# A nanobody against an Enterococcus CENP-V/GFA domain protein, mutant by mutant

The starting design was a 116-residue nanobody (VHH) that sat with its CDR2 against the strands and C-terminal helix of its target, a CENP-V/GFA domain-containing protein from Enterococcus. All structures and binding outcomes here were computed, not measured.

Target sequence: MKTGTCLCGKVSIEVKDFHSEVGACHCSMCRKWSSGPLMTVEGGTSENITIKNEHLVTKYKSSEWAERGFCSCCGSNLFYHLLAMDTYNIPIGLFEDKEGTELSLEVYYDQKPNYYSFKNDTKKLTEADIMRMIQENFHE

Starting nanobody: EVQLVESGGGLVQPGRSLTLSCAASGFTSEFSIVGWYRQAPGKQRELVAAILGSIVLFADSVKGRFTISRDNAKNSIYLQMNSLRPEDTALYYCAAKDRSNNKAYWGQGTQVTVSS

Co-folded model of the target and the binder:
């Protein structure tokens, strides 16, 4: 279990089964929201997380399939919530404990601008790569 | 036992909208992957839209026109199809992978015909 907090400390997110792998999303929406790639850990479903002072969370429906939550008091980005699967991605920066975390995955690599790069040895997936992976999972 | 049942297909004029639904039953756990495929006469089955983890994807031919959503209370996945074109005519299939046993399941399909 690990707990992340917003900048002002009023909202916290507890994650029961914490997964230390950090993913970066380079898509245009994430870059617009975060002023850089959105770097998150998988929070699992609503059963795996608890949001304290959730009444202070503003939710923005950024697409037909997803909401983005932020603190109404300080503006901290709190989560990306994929509604169709009830899965949360939580910005790694909300957590104080950085031990064992590692950036291992970059998605929408085809949308990454040239003004930054990570030195980490990551798995880099374009949109086409992800489509191919999905098609292979149903080929049988 | 485990079933995926599509509905909502039909004959529709170009430029109109249609919503397909996929009702899931008999599953013991949540899905790891959910997708919509289509197969036009004489063509190979192609992926239209899918959800993998936190990622939602669409085939280039439907981007900006189709969306995907879910009603958790009814265990149903929807494909909203807007600005339909004659080339969208196909048999549409729902497919899902069960997280617990990693088995893929397919529905029997629902026909969408876009024609004047």
């Amino acid at each position: 279990m690990k707990t992340g907090t917003c900048l002002c400390g009023k909202v916290s997110i507890e994650v029961k089964d914490f997964h230390s792998e950090v993913g970066a999303c380079h898509c245009s929406m994430c870059r617009k929201w975060s002023s850089g790639p959105l770097m998150t850990v998988e929070g699992g479903t609503s059963e795996n997380i608890t949001i304290k002072n959730e009444h202070l969370v503003t939710k923005y429906k950024s697409s037909e399939w997803a909401e983005r939550g932020f603190c109404s008091c300080c503006g901290s980005n709190l989560f990306y919530h994929l509604l169709a699967m009830d899965t949360y991605n939580i910005p790694i920066g909300l957590f104080e404990d950085k031990e064992g975390t590692e950036l291992s995955l970059e998605v929408y690599y085809d949308q990454k601008p040239n003004y930054y790069s990570f030195k980490n040895d990551t798995k880099k997936l374009t949109e086409a790569d992800i489509m191919r992976m999905i098609q292979e999972n149903f080929h049988e | 036992e485990v079933q995926l049942v599509e509905s909502g297909g039909g004959l529709v004029q170009p430029g109109r909208s249609l919503t397909l639904s996929c009702a899931a039953s008999g599953f013991t756990s949540e899905f790891s992957i959910v997708g919509w495929y289509r197969q036009a006469p004489g063509k190979q089955r192609e992926l239209v839209a899918a959800i993998l983890g936190s990622i939602v994807l669409f085939a280039d031919s439907v981007k900006g026109r189709f969306t995907i959503s879910r009603d958790n209370a009814k265990n149903s996945i929807y494909l909203q199809m807007n600005s339909l074109r004659p080339e969208d005519t196909a048999l549409y299939y729902c497919a899902a992978k069960d997280r617990s046993n990693n088995k893929a399941y397919w529905g029997q399909g629902t026909q969408v015909t876009v024609s004047s």

Numbering is sequential along each chain, with no antibody scheme. The binder's CDR2 reached target Trp65, Tyr80, Asn89 and Tyr108, plus the helix from Glu127 to Ile134. Framework, CDR1 and CDR3 residues gathered around target Phe138, farther along that helix.

## CDR2 and the CDR3 flank

The first mutant changed binder phenylalanine 58 to tryptophan, at a CDR2 position resting against target Trp65. This sharply weakened predicted affinity, and the starting design remained the running best. No reliable pose emerged, so the idea that the larger ring did not fit is only a guess.

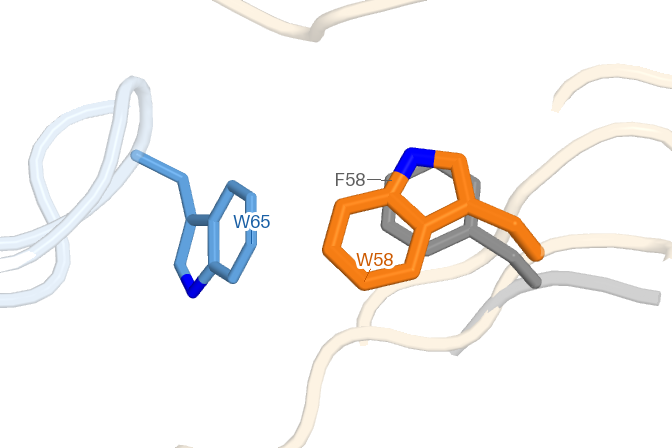
Phenylalanine 58 to tryptophan beside target Trp65, with the old side chain gray, the new one orange and the target blue. Dashes in these pictures mark polar contacts in a single prediction; the description keeps to bonds found in a majority of the models.

Next came serine 54 to threonine together with alanine 104 to valine. In CDR2, Ser54 had touched target Tyr80 and hydrogen-bonded to it and Asn89; in CDR3, Ala104 had touched target Phe138. With both mutations, the modelled complex seemed more tightly bound, and it became the running best. Thr54 kept the hydrogen bonds and added packing against target Leu82, Thr87 and Asn89. Val104 stayed on Phe138, while binder Lys97 lost that contact. The extra methyl groups may have filled small gaps, but neither mutation can be credited alone.

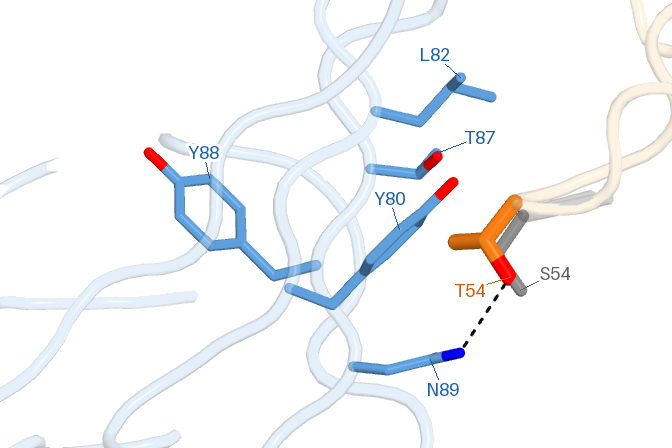
Serine 54 to threonine among target Tyr80, Leu82, Thr87, Tyr88 and Asn89.

Lysine 103 to arginine altered a CDR3 residue with no lasting target contact. This form was predicted to grip about as tightly and was not kept. Arginine found no partner either, and preserved the positive charge.

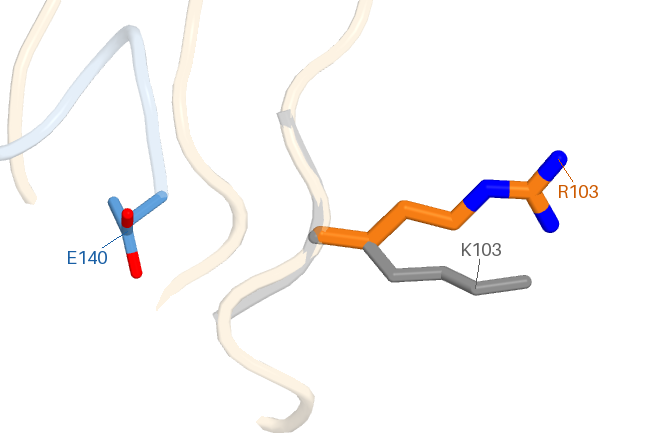
Lysine 103 to arginine, shown with target Glu140.

Another mutant returned threonine 54 to serine and changed valine 56 to alanine. Thr54 had nestled among the target's strands, while Val56 had touched target Trp65 and made a backbone hydrogen bond to Tyr108. The binder was now expected to bind far less readily, so the pair was dropped. Ser54 gave up threonine's extra packing, and Ala56 still met Trp65 but lost the hydrogen bond. Trimming both branched side chains probably loosened CDR2, though their separate shares are unknown.

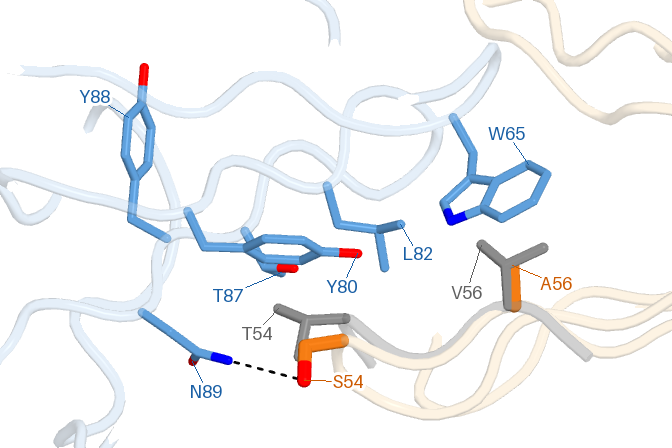
Threonine 54 to serine and valine 56 to alanine, with target Trp65, Tyr80, Leu82, Thr87 and Asn89.

Valine 104 to tyrosine enlarged a CDR3 side chain lying against target Phe138. It weakened predicted affinity, and valine stayed. Tyr104 kept Phe138 and added packing and hydrogen bonds with target Asn137, while binder Arg70 gained a hydrogen bond to the backbone of target Leu83. Those gains do not explain the result; perhaps the bulky, polar ring was costly to accommodate.

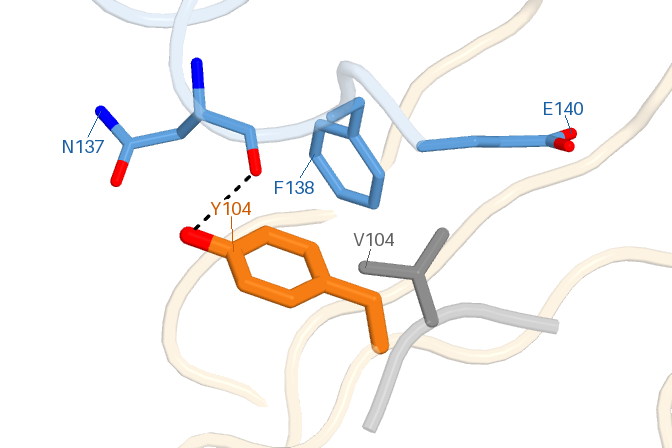
Valine 104 to tyrosine near target Asn137, Phe138 and Glu140.

## Where CDR2 meets the helix

Threonine 54 to isoleucine was paired with leucine 57 to tryptophan. Thr54 had hydrogen-bonded to target Tyr80 and Asn89, and Leu57 had bridged target Tyr108 and the helix residues Glu127, Ile130 and Met131. With this pair, the modelled complex seemed much more loosely bound, and the running best stood. Ile54, which has no hydroxyl, retained only packing against Asn89. Trp57 traded Tyr108 for target Ile134, and binder Leu47 lost Met131. Lost hydrogen bonds, crowding at the helix or both could have been responsible.

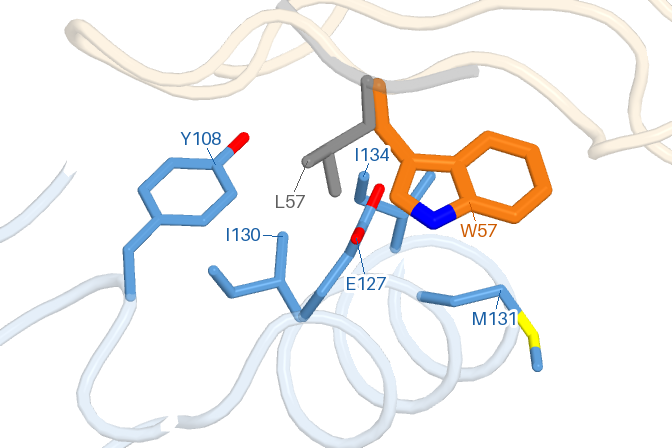
Leucine 57 to tryptophan among target Tyr108, Glu127, Ile130, Met131 and Ile134.

Leucine 57 to arginine then changed that same bridging residue alone. The arginine form was predicted to grip less tightly and was set aside. Arg57 kept leucine's neighbours, reached target Ile134 and formed a salt bridge with Glu127. However, binder Leu47 lost target Met131, and binder Ile55 and Val56 lost their packing and hydrogen bond, respectively, with target Tyr108. As with tryptophan, a larger side chain may have disturbed its surroundings, here outweighing an attractive charge pair.

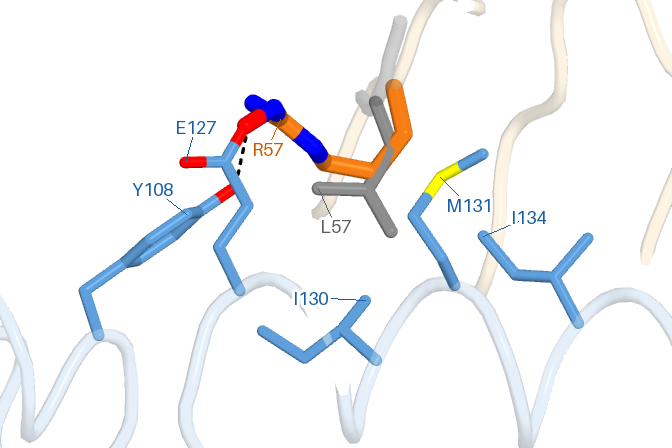
Leucine 57 to arginine among target Tyr108, Glu127, Ile130, Met131 and Ile134.

## CDR3 and the end of CDR2

Arginine 99 to isoleucine removed a CDR3 charge that had no stable partner on the target. The binder was expected to bind about as before, and Arg99 was retained. Isoleucine made no steady contact either, so its hydrophobic surface presumably went unused.

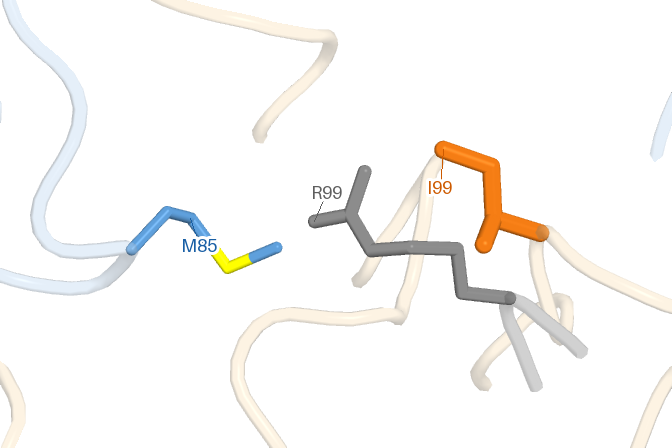
Arginine 99 to isoleucine, shown with target Met85.

Alanine 96 to leucine extended a CDR3 residue that only grazed target Phe138. Predicted affinity was essentially unchanged, and the mutation was not carried forward. Despite its length, leucine also just skimmed the ring.

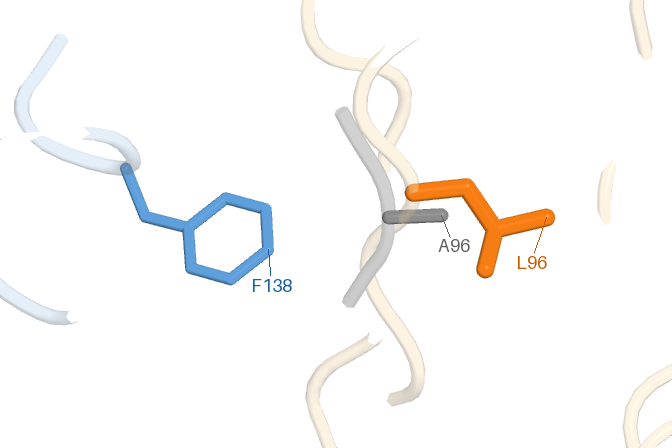
Alanine 96 to leucine near target Phe138.

Alanine 59 to valine changed a CDR2 residue in marginal contact with target Met131. With valine, the modelled complex seemed about as tightly bound, leaving the running best in place. Val59 settled against Met131, but binder Val56 lost its backbone hydrogen bond to target Tyr108. Gain and loss may have cancelled.

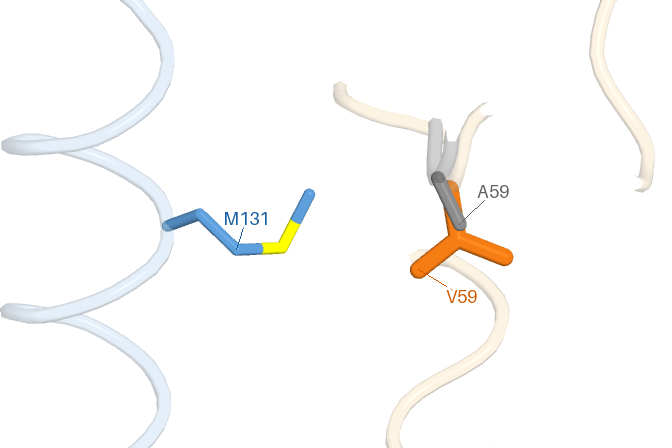
Alanine 59 to valine beside target Met131.

## CDR1 and the target's Met85 loop

Phenylalanine 31 to tyrosine came with serine 32 to threonine, at CDR1 positions that both brushed target Met85. This form was predicted to grip less tightly, so neither was kept. Tyr31 still brushed Met85, and Thr32 had no persistent contact. Such small changes leave the outcome largely unexplained.

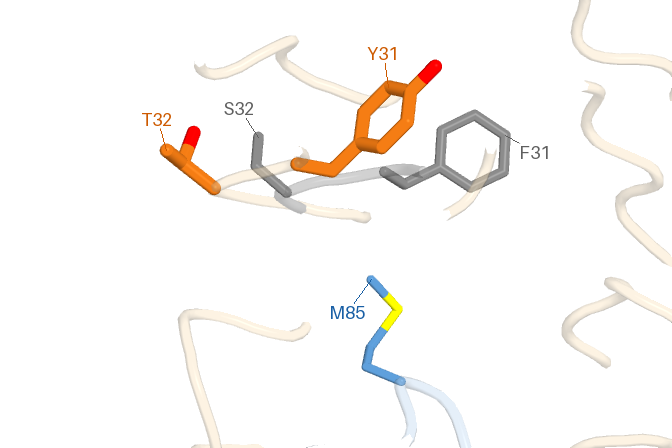
Phenylalanine 31 to tyrosine and serine 32 to threonine, with target Met85.

Valine 34 to phenylalanine followed. This CDR1 valine had rested on target Met85 at the start, but in the running best it only grazed target Phe138. The mutant was expected to bind more readily and became the running best. Phe34 lightly touched both Met85 and Phe138. Its ring may have filled space between them or supported CDR1, though such faint contacts are thin evidence.

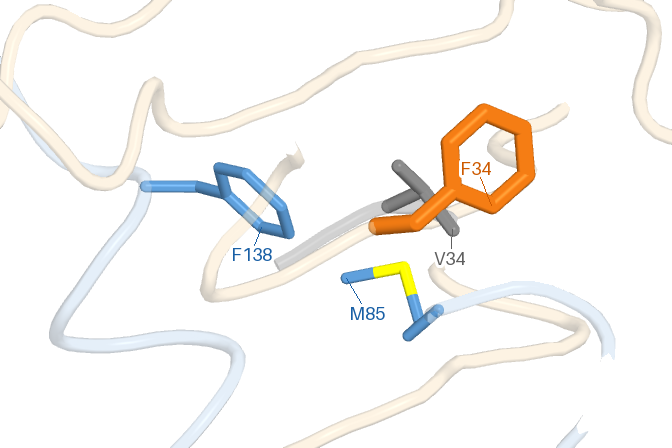
Valine 34 to phenylalanine with target Met85 and Phe138.

Threonine 28 to valine swapped a hydroxyl for a methyl at a CDR1 position with no regular target contact. It improved predicted affinity and was carried forward. Val28 itself only skimmed target Ala84 and Met85, but binder Ser29 now lay against Met85. Binder Arg70 gained packing with target Leu83 and lost its hydrogen bond to the Ala84 backbone. The benefit may therefore have come from CDR1 settling differently.

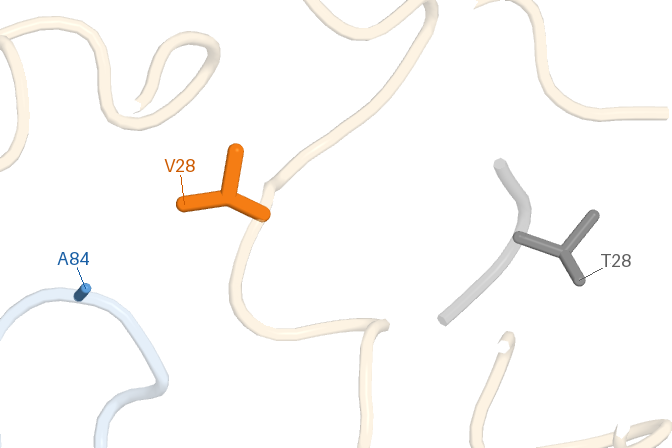
Threonine 28 to valine near target Ala84, with the old binder laid onto the new pose.

## The target's strands and the surrounding binder loops

Threonine 54 to tyrosine replaced the CDR2 residue then touching target Tyr80, Thr87 and Asn89. With tyrosine, the modelled complex seemed more loosely bound, and threonine stayed. Tyr54 reached target Cys25 and kept the backbone hydrogen bond to Tyr80, but lost Thr87 and the hydrogen bond to Asn89. Binder Gly53 also lost its backbone bond to Thr87, and Ser29 left target Met85. Taken with serine and isoleucine, this suggested a site suited to a small side chain bearing a hydroxyl.

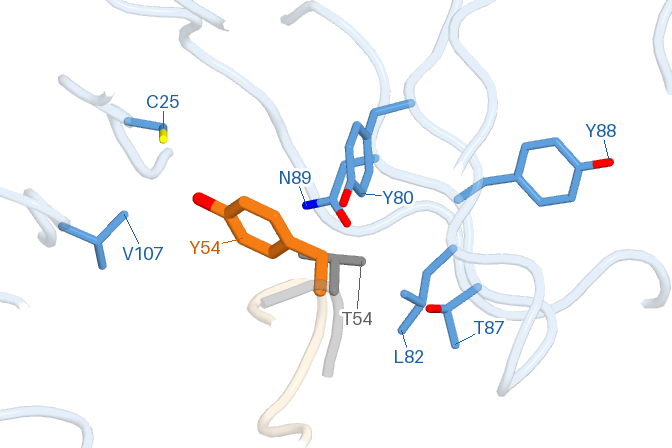
Threonine 54 to tyrosine among target residues including Cys25, Tyr80, Thr87 and Asn89.

Serine 29 to arginine changed a CDR1 residue resting on target Met85. The arginine form was predicted to grip less tightly and was dropped. Arg29 held no steady contact, although binder Phe34 now pressed on Met85 and Arg70 regained its bond to target Ala84. A long, charged side chain probably could not sit against methionine as serine had.

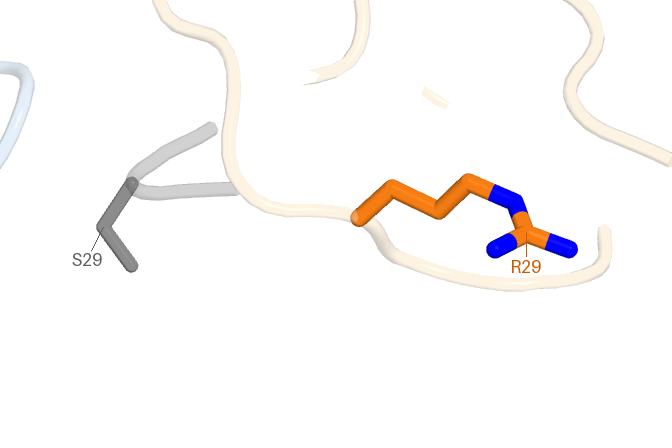
Serine 29 to arginine, with the old binder laid onto the new pose.

Alanine 96 to leucine came up again, now alongside binder Val28 and Phe34, with the alanine still grazing target Phe138. The binder was expected to bind less readily, so alanine remained. Leu96 gained nothing at Phe138. Binder Ser29, Ile51 and Arg70 lost packing with target Met85, Leu82 and Leu83, respectively, though Arg70 recovered its Ala84 bond. Since leucine had been tolerated earlier, the intervening mutations may have left it less room.

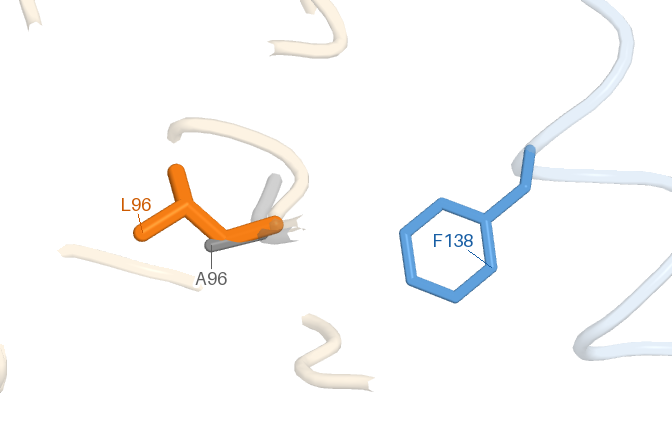
Alanine 96 to leucine, shown with target Phe138.

Isoleucine 55 to glutamine altered the CDR2 residue tucked against target Val107, Tyr108 and Ile130. It greatly weakened predicted affinity and was not kept. Gln55 only brushed Val107 and Tyr108, binder Leu57 lost Tyr108, and binder Ser29 and Arg70 lost packing along the target's Met85 loop. A polar amide was probably a poor match for this hydrophobic patch.

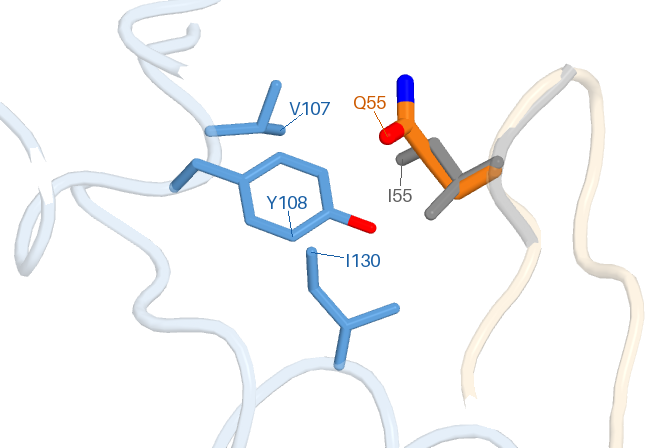
Isoleucine 55 to glutamine beside target Val107, Tyr108 and Ile130.

## The whole interface

The overall best design carried threonine 28 to valine, valine 34 to phenylalanine, serine 54 to threonine and alanine 104 to valine. Its predicted binding was far better than the starting design's, and its interface was modelled with confidence.

Final nanobody: EVQLVESGGGLVQPGRSLTLSCAASGFVSEFSIFGWYRQAPGKQRELVAAILGTIVLFADSVKGRFTISRDNAKNSIYLQMNSLRPEDTALYYCAAKDRSNNKVYWGQGTQVTVSS

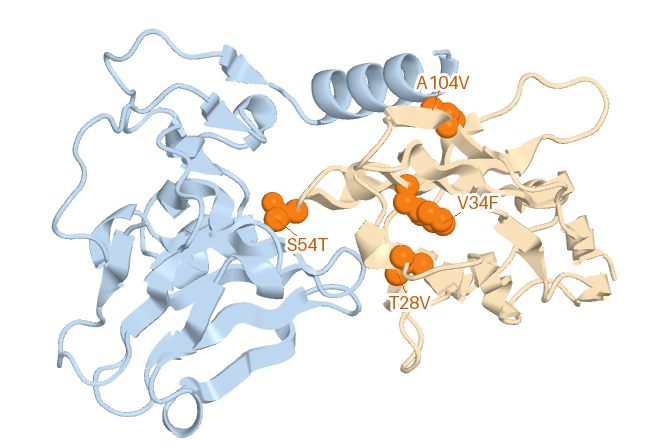
The final complex, with the target pale blue, the binder pale orange and side chains that differ from the start as orange spheres.

The predictions favored a closely fitted CDR2: a small hydroxyl-bearing residue at binder position 54 for target Asn89, aliphatic side chains at 55 to 57, and phenylalanine at 58 against target Trp65. Around target Phe138, the best design held binder Ile33, Tyr37, Ala95 and Trp106, none of them varied, with a compact residue preferred at 104. In CDR1, the predictions favored valine at 28, serine at 29 and phenylalanine at 34.

They argued against a polar amide at binder position 55, arginine at 29 or 57, and bulkier replacements at 54, 58 and 104, or at 96 once CDR1 had changed. Mutations at 99 and 103 made little difference. A new salt bridge or extra hydrogen bonds did not guarantee better predicted binding, so check what a mutation costs its neighbours as well as what it gains.